# Mutating a minibinder against a Modestobacter topoisomerase

The target was a DNA topoisomerase (ATP-hydrolyzing) from Modestobacter sp. Leaf380, possibly a single domain of it.

Target sequence: MVFPETEDDRSSTRRRVRQSAPSTMISPMTTPAKTRRRLEQRVYFLSALAQAGDHRAAVLGIVERSADRAAAVTGLRAQFGWEDLQARAVLSQQLEAWAQDRRADVATDLADARAALADLG

Starting binder: MDKEELKDRFEERLELRRDLGGILSLEFMRELFKTLFAEYSKEDVRSVYRELRRKYPDDEEVFRAIKKDVQ

Modelled complex:
């Protein structure tokens, strides 16, 4: 997955190497580097969505003042320091995502992703 | 090797949708895939799309949403 960041840093982290399964069933390979990238992607999007849920009036105000989607993206990026994809993800939410239970779920998922990422070192 | 790279990146986006559920809309996912597909030949995109659609029937709604961009 390509995020706005341009760094294609190969992790030199020692992988937890697993032997190929000796059985007839072949599982997809998962490496520590791939797991880290996946968790970083989760934190990347969840952090913006959680922040939007905590600042709903500011987000709405920017959208209301914007002539179109491109202007809304620009305004959200300026206000919150988000990258292009983060702002687009916020704008693509359904309003029901701002319900209390949905915002709590986002907060929990973000905390879990951050804890998992920290555990990888 | 370009097709294997595309396949890995395609699968990462499918996993992202699964991990975040409905938080990332199908329209957002479509934009994400359009950006990815622009980096590869249409032949490779079509080939990988067909292969992965068969492999991941549970992601059918994503495959339907992005079909217009695969051609």
């Amino acid at each position: 997955m390509v995020f706005p960041e341009t760094e294609d840093d190969r992790s030199s982290t020692r992988r937890r190497v697993r032997q190929s399964a000796p059985s007839t069933m072949i599982s997809p390979m998962t490496t520590p580097a791939k797991t880290r990238r996946r968790l970083e992607q989760r934190v990347y999007f969840l952090s913006a969505l959680a922040q939007a849920g905590d600042h709903r009036a500011a987000v709405l105000g920017i959208v209301e003042r914007s002539a179109d989607r491109a202007a809304a993206v620009t305004g959200l990026r300026a206000q919150f320091g988000w990258e292009d994809l983060q702002a687009r993800a916020v704008l693509s939410q359904q309003l029901e995502a701002w319900a209390q239970d949905r915002r709590a779920d986002v907060a929990t998922d973000l905390a879990d992703a951050r804890a998992a990422l920290a555990d990888l070192g | 090797m370009d097709k294997e790279e595309l396949k890995d990146r395609f699968e990462e986006r499918l996993e992202l949708r699964r991990d975040l559920g409905g938080i990332l809309s199908l329209e957002f996912m479509r934009e994400l895939f359009k950006t990815l597909f622009a980096e590869y030949s249409k032949e490779d995109v079509r080939s990988v799309y067909r292969e992965l659609r068969r492999k991941y029937p549970d992601d059918e709604e994503v495959f339907r949403a992005i079909k217009k961009d695969v051609q």

All structures and outcomes described here are predictions from a structural model, and none was verified by experiment.

## Where the binder's helices meet the target

The first variant carried L32->F in the binder's second helix, where leucine had only grazed the target's M1 and L85. Computed binding went up, and this variant became the incumbent. F32 lay against target F45 and L85, and in the shifted pose binder L16 also reached target Q41 and R42, although some contacts elsewhere were lost. The larger ring probably filled hydrophobic space that leucine had left open.

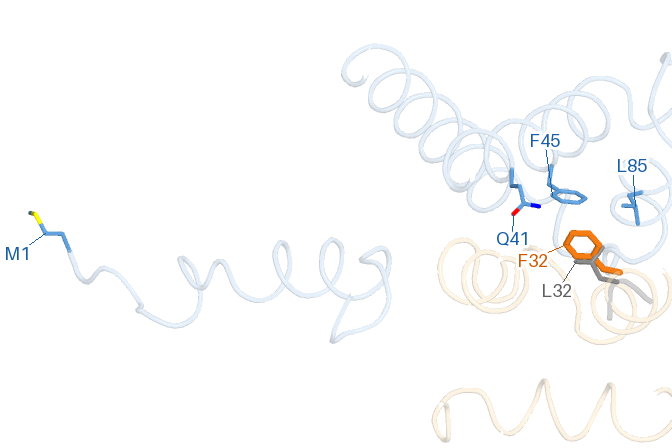
L32->F near target M1, Q41, F45 and L85, with the old side chain in gray, the new one in orange and the target's residues in blue. These views use one predicted model apiece and draw its polar contacts as dashes; the description keeps to bonds found in a majority of the models.

In the first helix, L16->I changed a leucine that rested against target Q41, R42 and F45. This variant was expected to be a far weaker binder than the incumbent. The pose moved, and I16 kept only Q41. Isoleucine has the same atoms as leucine but branches closer to the backbone, so it probably could not spread across the same surface.

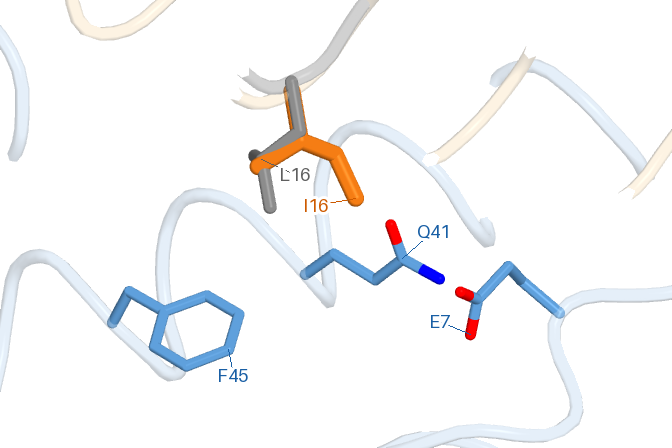
L16->I with target E7, Q41 and F45, the old binder laid onto the new pose.

The mutation F32->M replaced the ring lying against target F45 and L85. Computed binding fell sharply. M32 touched target L85 and F3 but not F45, and as the binder shifted, its S25 lost a hydrogen bond to the backbone of target S92. A flexible chain seemed a poor substitute for a broad, rigid ring.

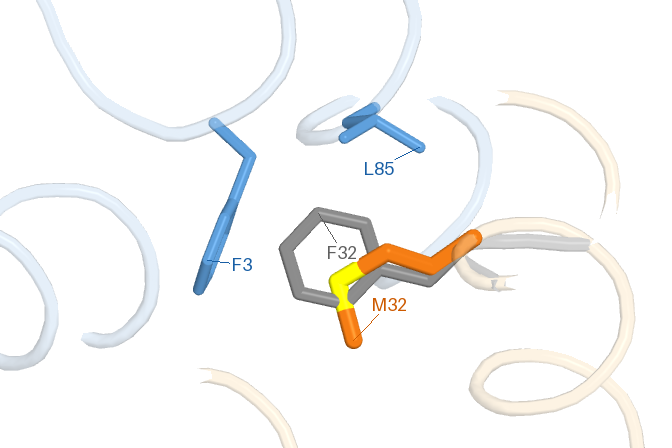
F32->M with target F3 and L85, the old binder laid onto the new pose.

With E15->R, the charge was reversed on a first-helix residue that only brushed target R38 in the incumbent. The change was expected to hurt. R15 lay against R38, putting positive charges close together, and binder D19 traded its salt bridge with R38 for one with target R42. Repulsion was the likely cause.

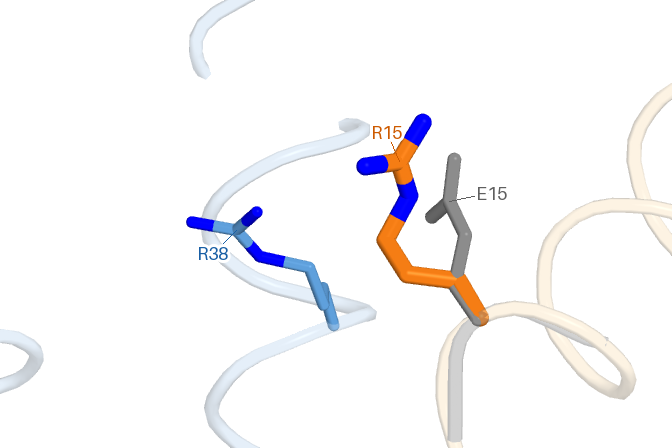
E15->R beside target R38, the old binder laid onto the new pose.

## The start of the second helix

Binder F28 sat against target F45, L85, R88 and A89, and F28->L made it smaller. Computed binding went down. L28 kept F45, R88 and A89 but lost L85, and the accompanying shift cost binder S25 its hydrogen bond to the backbone of target S92. Whether these losses caused the decline was unclear.

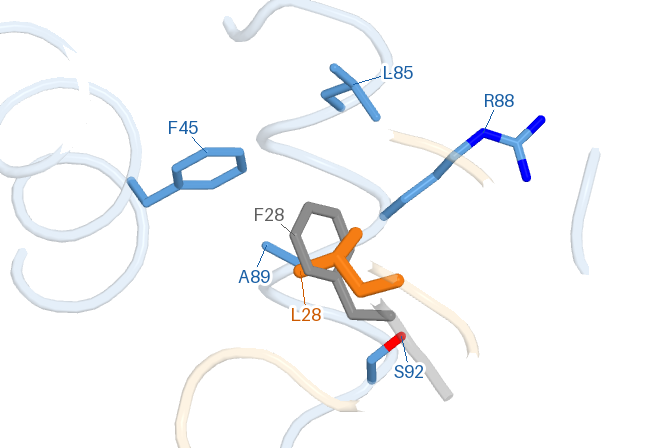
F28->L among target F45, L85, R88, A89 and S92.

At the same position, F28->V exchanged the ring and its contacts for a still shorter side chain. The result was expected to be a stronger binder and became the incumbent, now carrying F32 and V28. Valine touched the same target residues as leucine had and brought the same losses, so those could not explain the opposite outcomes. One difference was that binder E27 formed salt bridges with target R69 and R88. The compact valine may have let the helix settle more favorably.

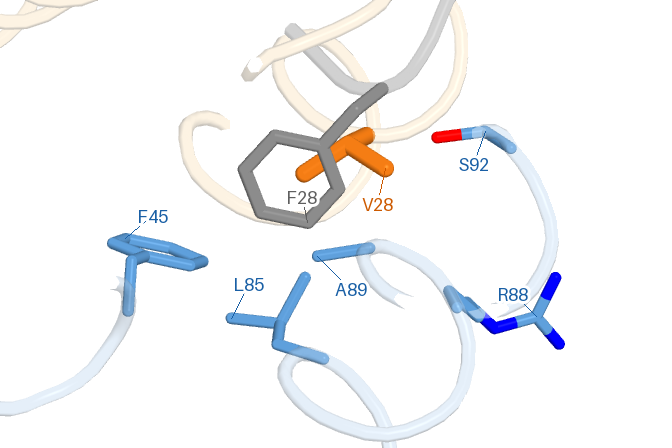
F28->V among target F45, L85, R88, A89 and S92.

## Around the target's Q41 and F45

The next variant, L16->M, altered the binder leucine that spanned target Q41, R42 and F45. It was expected to bind more weakly than the incumbent. M16 kept those partners and added R38, but binder V28 slipped off target F45 and binder E31 left target L85. Together with the isoleucine variant, this suggested that leucine's particular shape mattered more than reach or hydrophobicity alone.

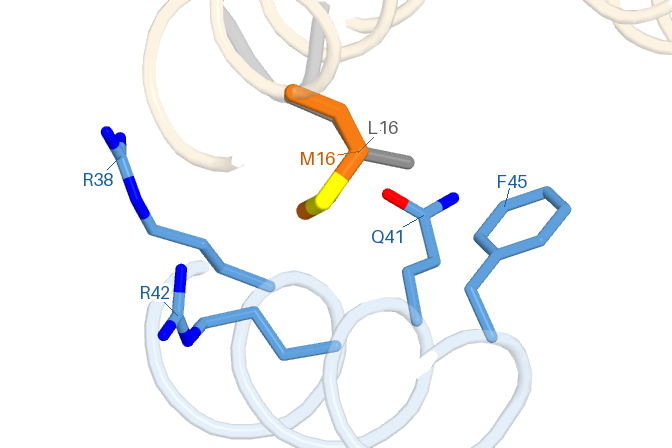
L16->M with target R38, Q41, R42 and F45.

Binder R13, in the first helix, made only glancing contact with target Q41, and R13->F put an aromatic ring there. Computed binding declined. F13 reached target F45, while binder F32 lost both Q41 and F45. The new ring may have competed for a surface that F32 already served well, which is why a gained contact has to be weighed against what it displaces.

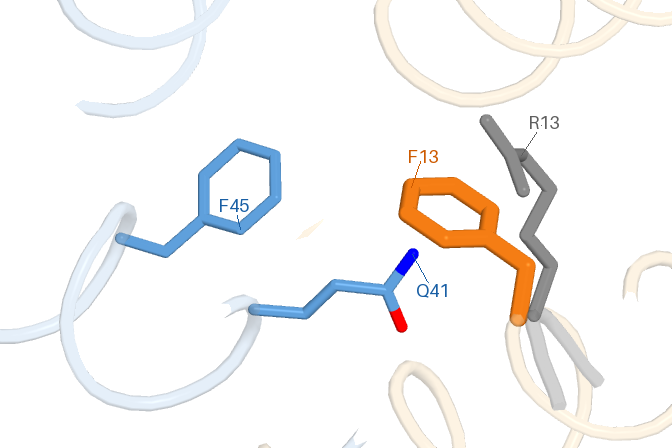
R13->F near target Q41 and F45.

The mutation F32->M was then tried in the V28 background, where binder F32 touched target Q41, F45 and L85. It was expected to hurt, though less severely than before. M32 held F45 and L85 this time but missed Q41. In both backgrounds methionine lost part of the ring's footprint, supporting the idea that this site suited a broad side chain.

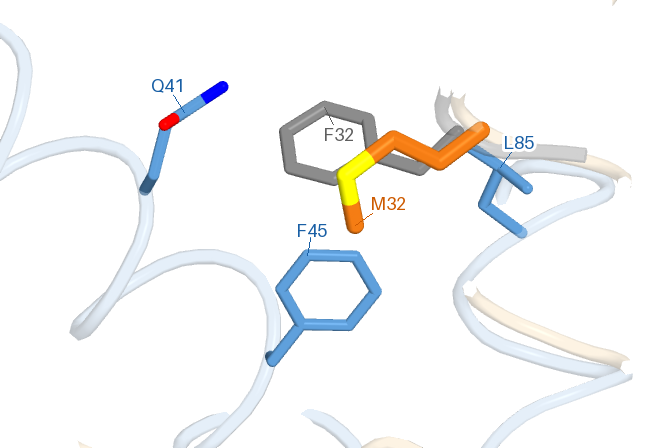
F32->M with target Q41, F45 and L85.

## The binder's loops

In the loop between the first two helices, L24->P replaced a leucine that leaned on target F45. Computed binding dropped. P24 still touched F45, and although the pose shifted, no other contact clearly changed, so the contacts did not explain the result. Proline restricts the backbone and lacks an amide hydrogen, either of which might have disturbed the loop.

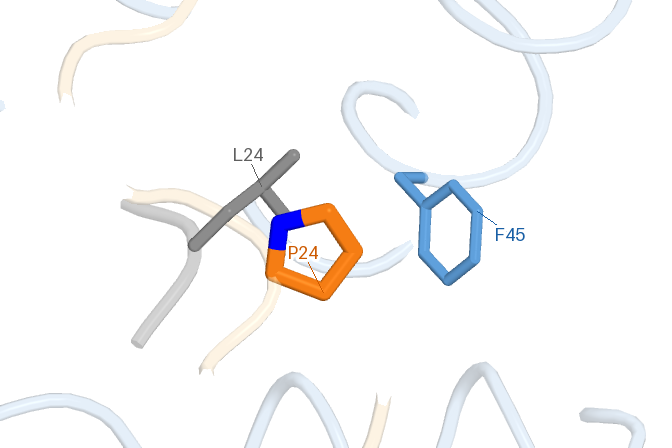
L24->P beside target F45.

Near the binder's N-terminus, D2->R reversed the charge of a residue with no lasting target contact. Computed binding stayed about the same, and the incumbent was kept. R2 found no steady partner either, and binder E31 drifted off target L85 at no evident cost. This position probably lay too far outside the interface for its charge to matter.

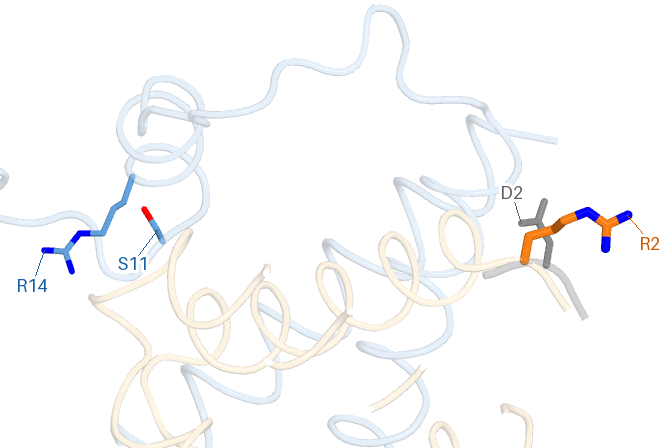
D2->R with target S11 and R14.

Back in the connecting loop, I23->L changed a residue that touched target L49. This mutation was expected to help, and it joined F32 and V28 in the new incumbent. L23 kept L49 and also reached target V106. Moving the branch point outward probably let the side chain cover more of this hydrophobic patch without adding any bulk.

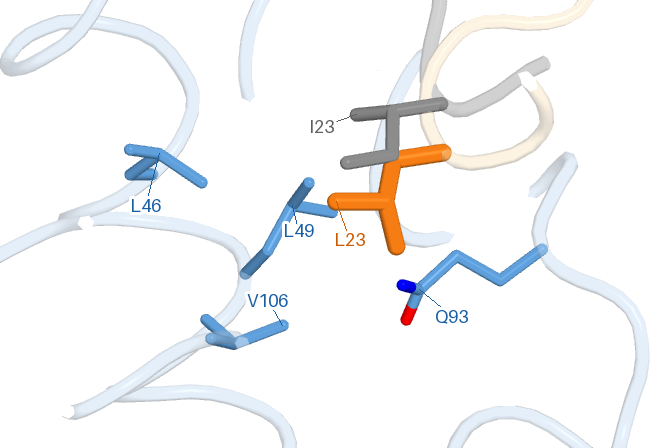
I23->L among target L46, L49, Q93 and V106.

## Polar positions at the rim

The variant R13->G removed the binder side chain that skimmed target Q41. A weaker binder was predicted. G13 made no stable contact, and binder D19 lost its salt bridge with target R42. Glycine tends to destabilize helices and may have loosened this one. Since phenylalanine had also lowered computed binding, arginine perhaps suited the position by supporting the helix without crowding target F45.

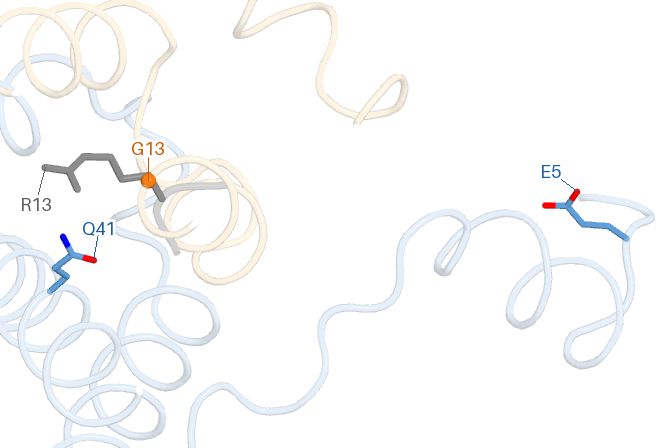
R13->G with target E5 and Q41.

In the second helix, T35->Q lengthened a binder residue that had no consistent contact with the target. Computed binding was essentially unchanged, so threonine stayed. Q35 just reached target L85, as binder V28 now did too. These additions were apparently too marginal to matter, and a polar amide has little to offer a leucine.

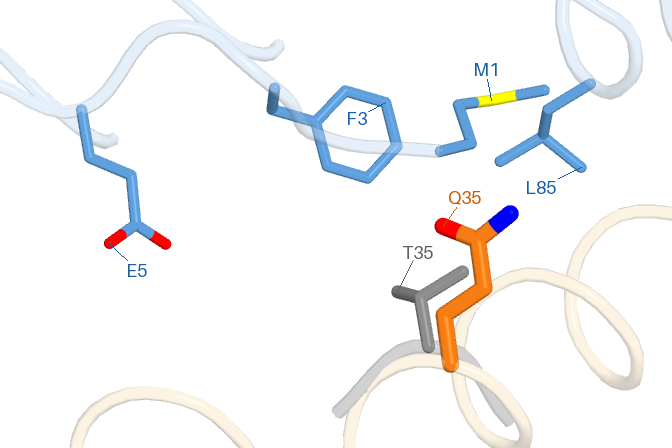
T35->Q with target M1, F3, E5 and L85.

By this stage binder E15 lay against target R38 and formed a salt bridge with it, and E15->Q removed its charge. The mutation was expected to make little difference and was not carried forward. Q15 had no persistent target contact. Exposed salt bridges often contribute little, because water competes for both partners. Read alongside the arginine variant, this suggested that avoiding repulsion mattered more here than keeping the attraction.

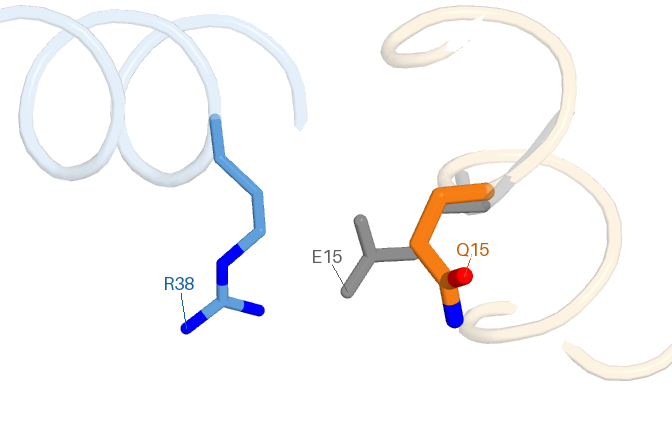
E15->Q beside target R38.

The mutation E27->D shortened a second-helix residue that now only fleetingly met target R69 and R88. Computed binding held about level, and the incumbent remained. D27 formed a salt bridge with R69, but this brought no clear benefit, perhaps because it too was exposed to water.

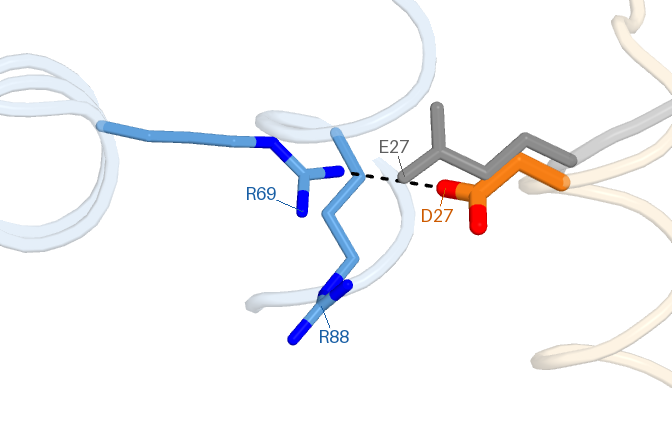
E27->D near target R69 and R88.

## What the target wants from a binder

The best design overall carried L32->F, F28->V and I23->L. It was expected to be a far stronger binder than the starting design, and its interface was modelled with confidence.

Final binder: MDKEELKDRFEERLELRRDLGGLLSLEVMREFFKTLFAEYSKEDVRSVYRELRRKYPDDEEVFRAIKKDVQ

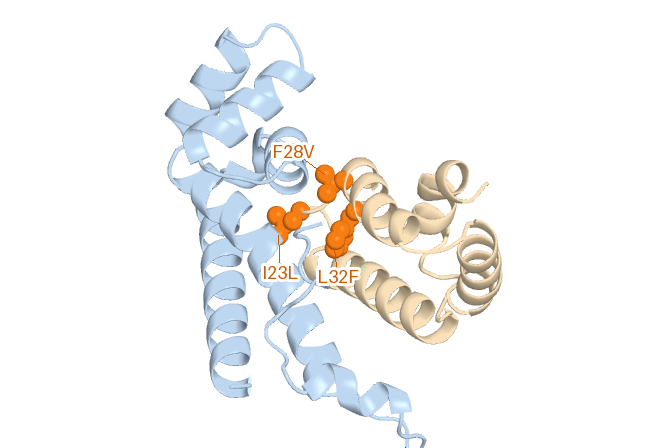
The whole final complex, with the target in pale blue, the binder in pale orange and the side chains that differ from the start as orange spheres.

The predictions favored a closely fitted hydrophobic center around target F45. Binder position 32 did best with a phenylalanine spanning target Q41, F45 and L85, and position 16 with a leucine across Q41, R42 and F45. Position 28 favored compact valine against target R88 and A89 over leucine or phenylalanine. In the loop, leucine was preferred at 23, reaching target L49 and V106, and at 24, against F45. Binder L20 also met target L46 and binder S25 hydrogen-bonded to target S92, though neither position was varied.

Along the target's basic edge, binder D8, E12, E15 and D19 paired with K34, R37, R38 and R42, respectively. Of these, only position 15 was mutated, and it tolerated a neutral amide. The changes tried at binder positions 2, 27 and 35 mattered little.

The predictions argued against a positive charge at binder position 15, isoleucine or methionine at 16, methionine at 32, proline at 24, and glycine or phenylalanine at 13. Overall, they favored getting the shape of the central side chains right over adding contacts at the rim.